Biochemist: This site on the EthD domain-containing protein from the Fusarium solani species complex mixes greasy side chains with amides and charges. How does a 69-residue minibinder cover the former while satisfying the latter?

The target: MATRQRLLRISFYSKRNPKLTEAGFRKHWTEIHAPLANKWLAKHGIIRYNQLHTPLSMKELGIGANPAFQHLPWLEYDGVAEFWTTDIQNLNRAFQDPYCLENVYPDEHELFDFASNRWNVGWEEVFVKDGKPVNPQAHQDTPT

The starting binder: SEWEFKKELSILQMALNMYVGWTALYESGKPVPGFSRADLKENVENTKKLLEAAIPRFQRFLKREAAKQ

The predicted pose of the binder on its target:
Amino acid sequence: MATRQRLLRISFYSKRNPKLTEAGFRKHWTEIHAPLANKWLAKHGIIRYNQLHTPLSMKELGIGANPAFQHLPWLEYDGVAEFWTTDIQNLNRAFQDPYCLENVYPDEHELFDFASNRWNVGWEEVFVKDGKPVNPQAHQDTPT
Amino acid sequence: SEWEFKKELSILQMALNMYVGWTALYESGKPVPGFSRADLKENVENTKKLLEAAIPRFQRFLKREAAKQ
């Protein structure tokens, strides 16, 4: 383990397709879409693939941490697909795999309201890992 | 259905946008962070193949819809 390289996190924020019920959306995304996508992502060097489920009931739960949070604008999304990788080219290769346009992208169209989609990219800095504080180490490369 | 048409058209549009996007980046001659010139050329070639496959997919969809008439 001679050097550390930054992990990139790519996040896609979406509202559910209005033709789906809330429960139908949660079930399809978890039970159909995730198994459809996970091996394809792993094949292309995606280290972690998570779904963050953000129904309005999670806002109510989150206010329990601090009631002042009720005054912060809530992000009006039903979920976030999150991907971690060491090189953005890995995600590019995933999108260029014909499997994506043949299987994954069409299923995303069933799940999400594409007009609602937002995204960002960043790198991860870890200061607590497995419940323990950690200090940063110098990175050799900075993703651009 | 109209929803299925929009979905199938969206697939073709994404394939086209990928090819056009990588072609424009490659032909600009400007550096793209994280991509060599060879990488950009490969992206153009790969996305061209994706577009070439998306066209007959859409044509098959149109034939199926016409047969329902």

Structural biologist: The structures and binding effects alike are computed estimates that would need confirming by experiment. Each mutant is compared with the parent, the best design so far. Residues numbered above 69 are the target's, and the rest are the binder's unless I say otherwise.

Biochemist: Would P33Q strengthen the binder's grip?

Structural biologist: P33, in the loop, only grazes target T144. No, predicted binding stays roughly where it was, so the parent stands. Glutamine grazes T144 too, apparently adding little.

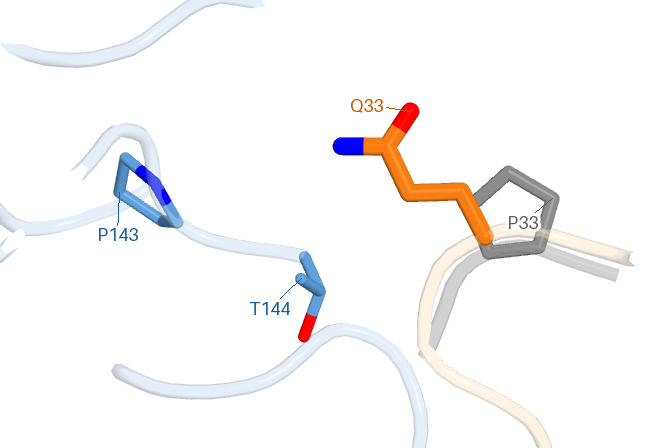
P33Q near target P143 and T144, with the old side chain gray, the new one orange and target residues blue. Each close-up shows one of several predicted models, with close polar atoms joined by dashes; only those that persist from model to model count as bonds in the text.

Biochemist: Would it bind better or worse after A53V?

Structural biologist: A53, on helix 2, has no steady target contact. Better, the prediction says, and this becomes the parent. Valine brushes L101 and E102, I11 and A54 replace M14 against L101, and S10 gains a hydrogen bond to H109. The benefit may lie in that resettling.

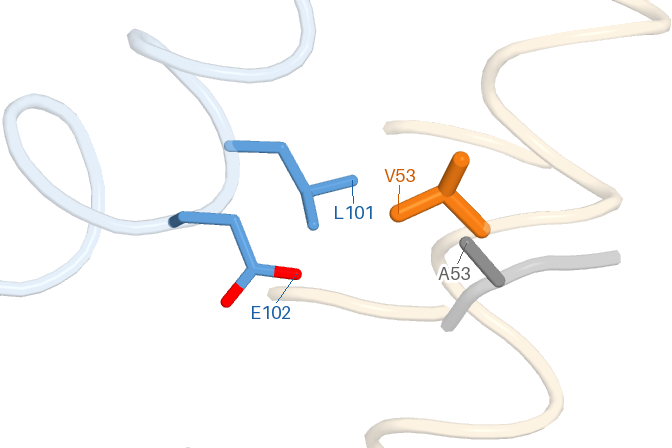
A53V with target L101 and E102.

Biochemist: Should I expect N46T to boost binding?

Structural biologist: N46, on helix 2, lies against Q96 and hydrogen-bonds to it. No, expect a decline. Threonine keeps the contact but loses the bond, probably for lack of reach, and A54 leaves L101.

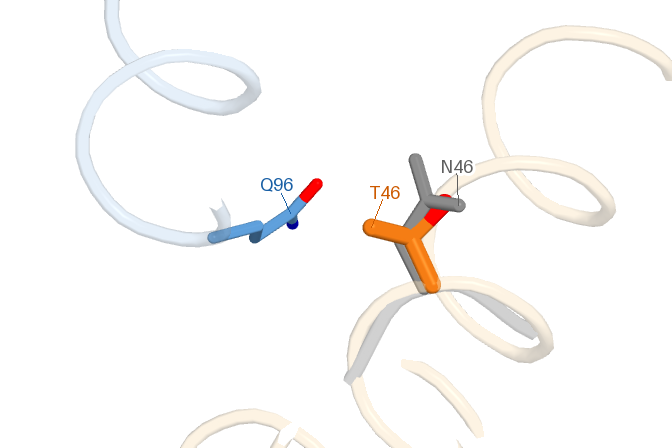
N46T with target Q96.

Biochemist: Would W3N/S10D/A54G/P56A strengthen the grip?

Structural biologist: On helix 1, W3 skims target K19 and S10 hydrogen-bonds to Y105 and H109. On helix 2, A54 rests on L101 and P56 has no steady partner. Yes, predicted binding strengthens, and all four carry forward. D10 bonds only to H109, G54 grazes L101, and N3 and A56 make no lasting contact. K7 gains packing against P106 and E110, plus a hydrogen bond to the P106 backbone. That may help, but no single substitution can take the credit.

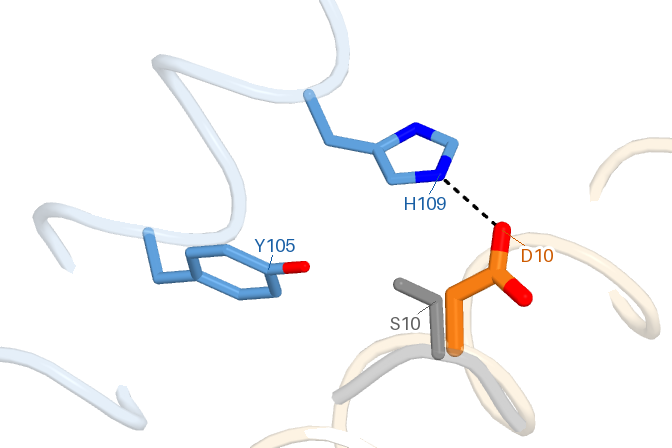
S10D with target Y105 and H109.

Biochemist: Is binding better or worse after R60V?

Structural biologist: R60, on helix 2, forms a salt bridge with E102. Neither, it is predicted to be similar, so arginine stays. Valine loses the bridge while contacts around Q89, N92 and R93 reshuffle. The bridge seems dispensable, or its loss is offset.

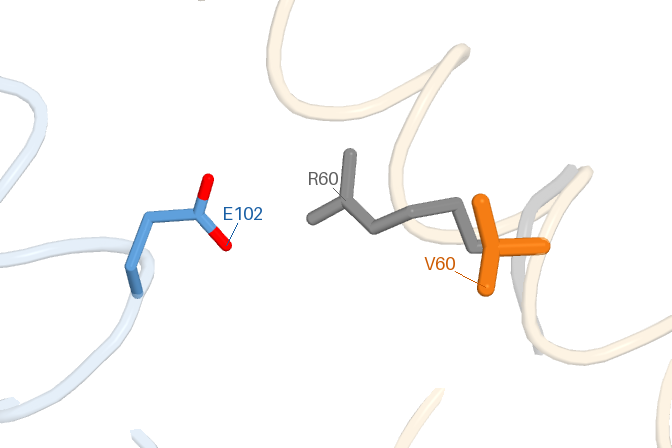
R60V with target E102.

Biochemist: Should I expect a boost from K7P/W22F/G34D/F35S?

Structural biologist: K7 holds P106, H109 and E110, and W22, also on helix 1, meets N92. In the loop, F35 touches I88 and G34 has no steady partner. No, expect a steep decline. P7 keeps only H109, F22 skims N92 and Q96, D34 grazes P143, and S35 hydrogen-bonds to Q89. Proline removes a salt bridge and may distort the helix, though the blame could be shared.

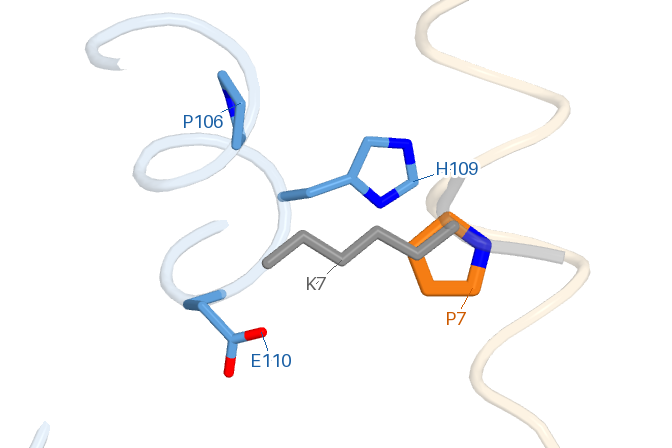
K7P with target P106, H109 and E110.

Biochemist: Would R57E tighten the grip?

Structural biologist: R57, on helix 2, salt-bridges to E102 and hydrogen-bonds to its backbone. No, the predicted grip is far weaker. The mutant cannot be placed reliably on the target, so its contacts are unknown, but repulsion between the two carboxylates is plausible.

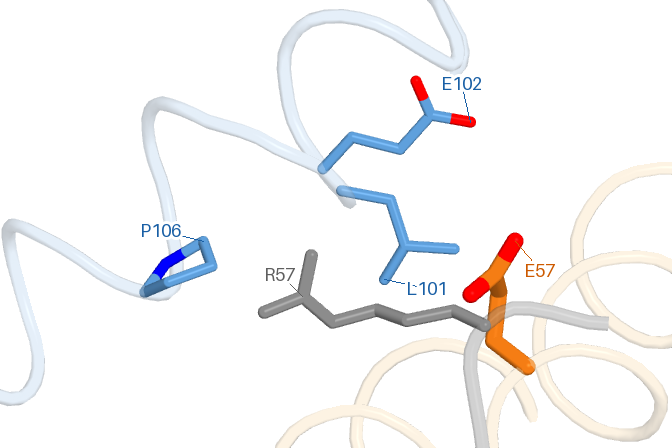
R57E with target L101, E102 and P106.

Biochemist: Better or worse after I11T?

Structural biologist: I11, on helix 1, nestles against L101, Y105 and P106. Worse, by the prediction. Threonine loses P106, and K7 loses its bond to that residue's backbone. This patch probably prefers a larger, nonpolar side chain.

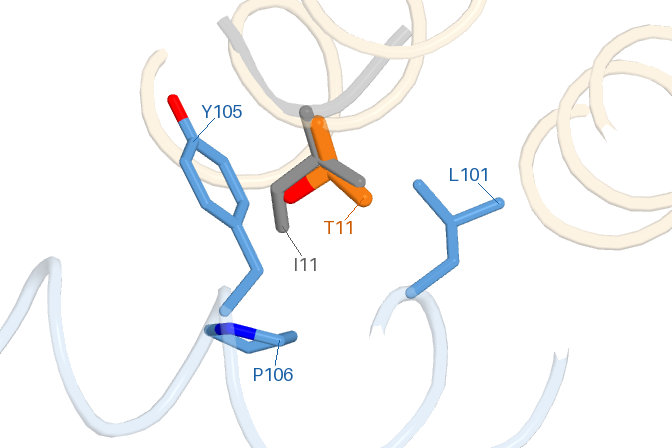
I11T with target L101, Y105 and P106.

Biochemist: Should I expect E42K to boost binding?

Structural biologist: E42, on helix 2, forms a salt bridge with R93. No, expect no real change, and the parent stays. Lysine finds no steady partner. Contacts with Q89, N92 and Q96 rearrange, perhaps making up for the bridge.

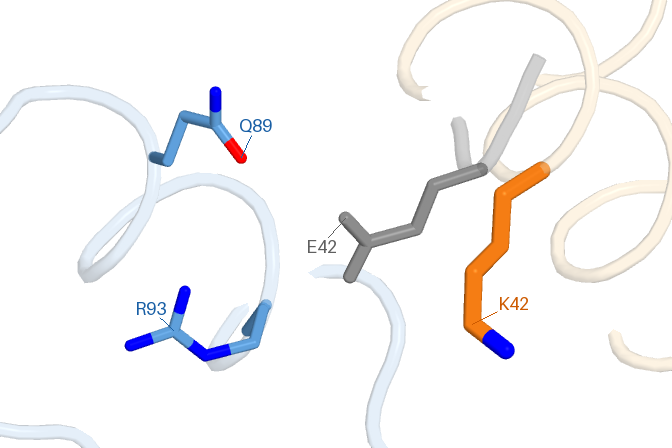
E42K with target Q89 and R93.

Biochemist: Would K7M strengthen the hold?

Structural biologist: K7 lies along P106, H109 and E110, bonding to the P106 backbone and pairing with E110's charge. No, the modelled hold weakens. Methionine retains only H109. It is similar in length, so the missing ammonium group is the likely cause.

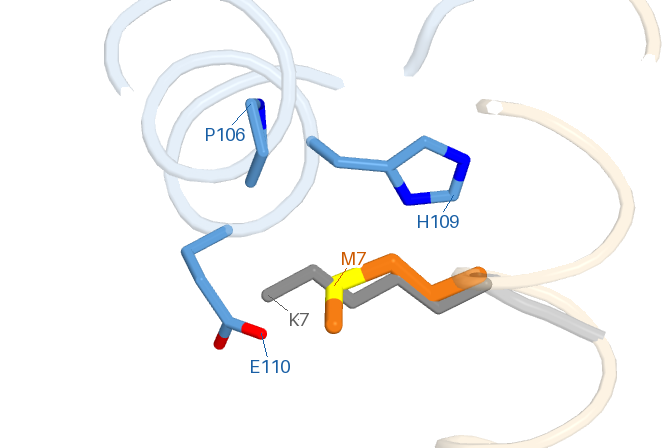
K7M with target P106, H109 and E110.

Biochemist: Would it bind better or worse after F35L?

Structural biologist: F35 leans on I88 from the loop. Better, as computed, making this the new parent. Leucine sits against Q89 instead, and N43 gains packing against Q96. A smaller nonpolar side chain may let this region fit more closely.

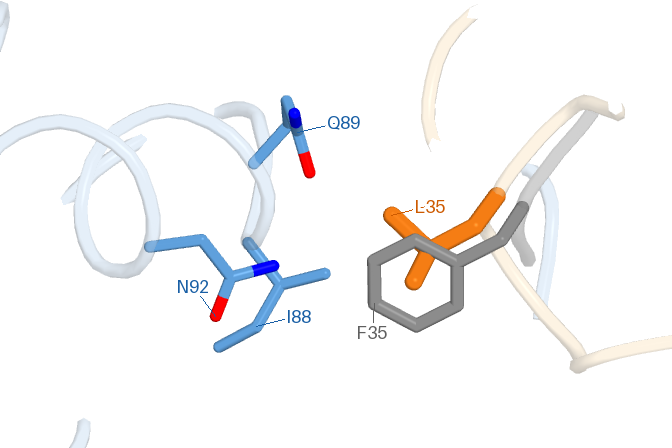
F35L with target I88, Q89 and N92.

Biochemist: Should I expect a boost from K7A/A15I/L50Q/R57E?

Structural biologist: K7 and R57 make the salt bridges to E110 and E102. A15, on helix 1, touches L101, and L50, on helix 2, covers Q96, P98 and L101. No, expect a large decline. No trustworthy arrangement of the complex emerges. R57E alone does comparable damage, so this says little about A15I or L50Q.

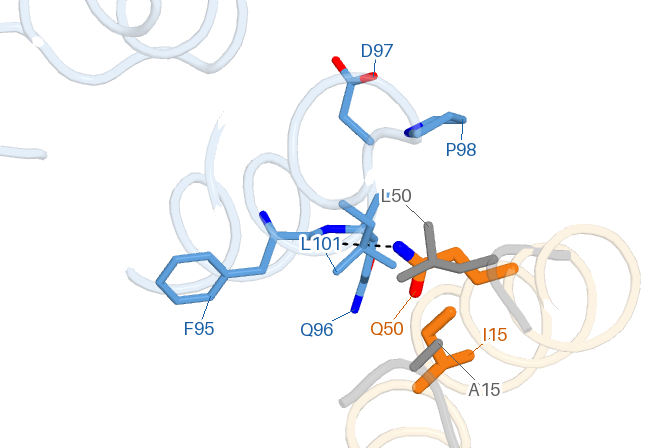
L50Q and A15I with target F95, Q96, D97, P98 and L101.

Biochemist: Would M18Q strengthen the grip?

Structural biologist: M18, on helix 1, contacts F95 and Q96. No, predicted binding stays about level, and methionine remains. Glutamine still touches F95 and trades the Q96 contact for a hydrogen bond to the F95 backbone, seemingly an even exchange.

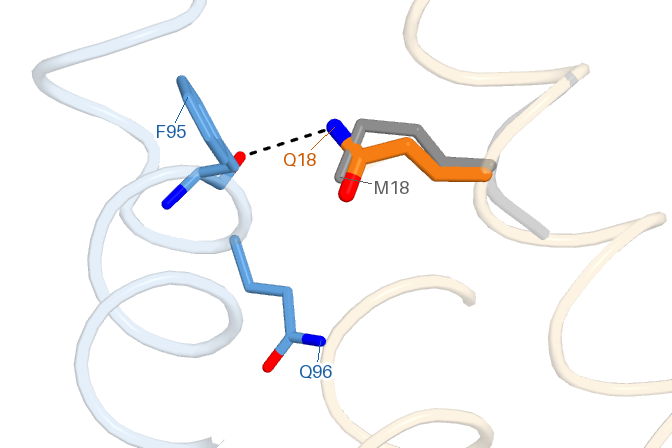
M18Q with target F95 and Q96.

Biochemist: Better or worse after N43M?

Structural biologist: N43, on helix 2, hydrogen-bonds to both Q89 and Q96. Far worse, in the prediction. Methionine merely brushes them, while D39 and N46 lose packing and E42 loses its salt bridge. The small amide probably organizes this polar patch.

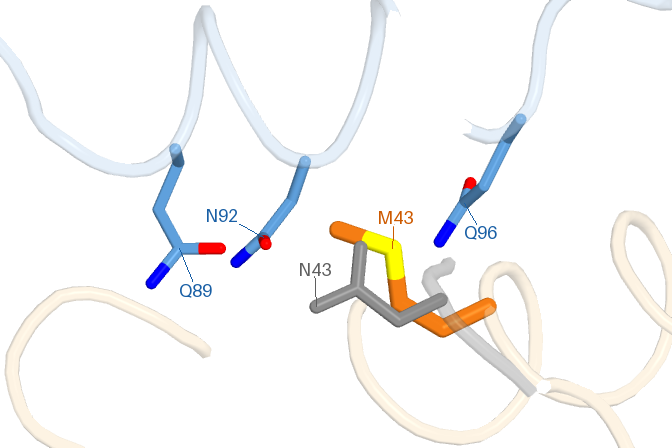
N43M with target Q89, N92 and Q96.

Biochemist: Should I expect L50W to boost binding?

Structural biologist: L50 fits against Q96, P98 and L101. No, expect a sharp drop. Tryptophan swaps P98 for F95, and M18 loses F95 and Q96. Although V53 and R57 gain contacts, the bulky ring seems to crowd its neighbor out.

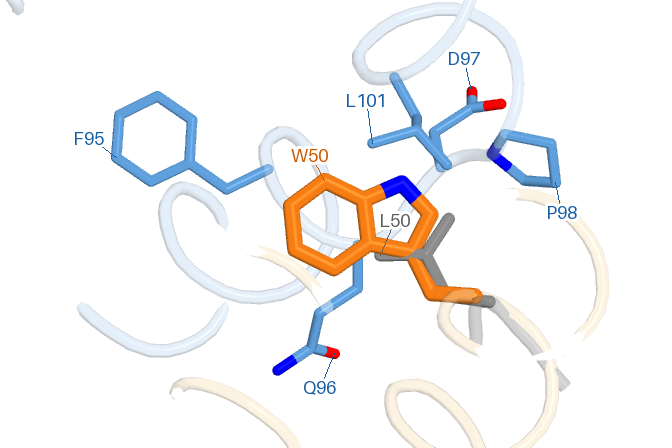
L50W with target F95, Q96, D97, P98 and L101.

Biochemist: Would R37E strengthen the grip?

Structural biologist: R37, on helix 2, makes no lasting target contact. No, computed binding hardly moves, so the parent is kept. Glutamate makes none either, presumably lying too far away for its charge to matter.

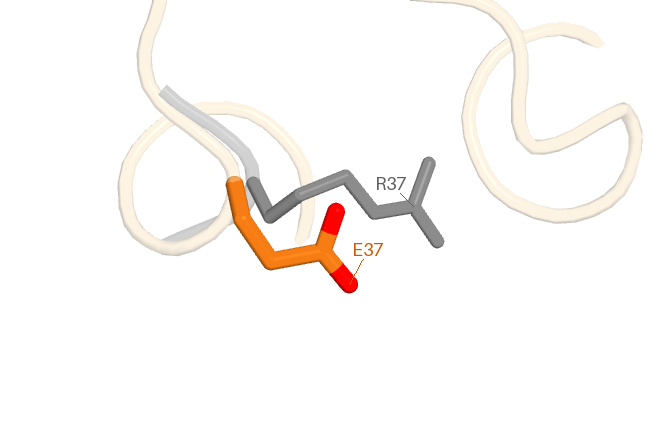
R37E, with no target residue close enough to draw.

Biochemist: Would it bind better or worse after L35K?

Structural biologist: L35 rests against Q89. Much worse, the prediction suggests. Lysine keeps that contact and adds a hydrogen bond to Q89, and N43 gains one to N92. However, W22 and D39 lose their packing against N92 and Q89, and E42 loses its bridge to R93. A charge here may unsettle the surrounding patch.

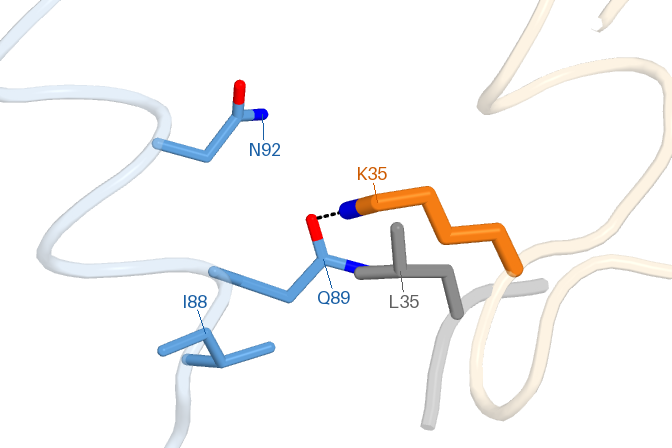
L35K with target I88, Q89 and N92.

Biochemist: Which design is best overall?

Structural biologist: The one carrying W3N/S10D/F35L/A53V/A54G/P56A. It is predicted to bind far better than the start, with a confidently modelled interface.

Its sequence: SENEFKKELDILQMALNMYVGWTALYESGKPVPGLSRADLKENVENTKKLLEVGIARFQRFLKREAAKQ

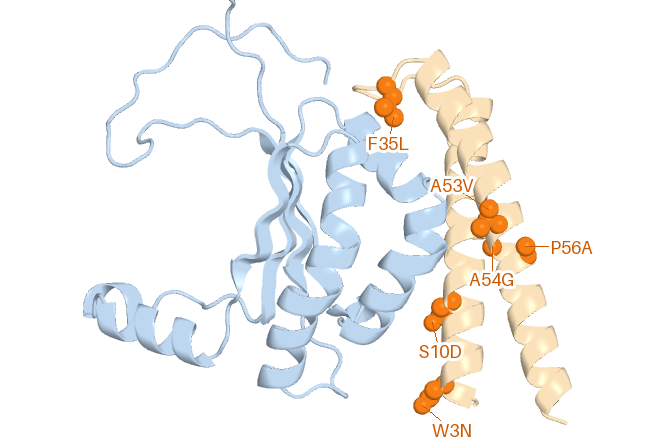
The final complex, with the target pale blue, the binder pale orange and side chains that differ from the start as orange spheres.

Biochemist: So what does this target want from a binder?

Structural biologist: The predictions favor a nonpolar center, with isoleucine at 11 against L101, Y105 and P106, leucine at 50 against Q96, P98 and L101, and valine at 53 beside P98 and E102. Alongside it, they favor positive charges that also reach the target's backbone: K7 for E110 and P106, and R57 for E102. The target's amides suit asparagines, N43 for Q89 and Q96 and N46 for Q96, with leucine at 35 against Q89.

They disfavor an acid at 57, methionine at 7 or 43, threonine at 11 or 46, tryptophan at 50 and lysine at 35. Positions 18, 33, 37, 42 and 60 tolerate the substitutions tried, even where a salt bridge disappears, so seeing a contact in the model does not show that the binder depends on it.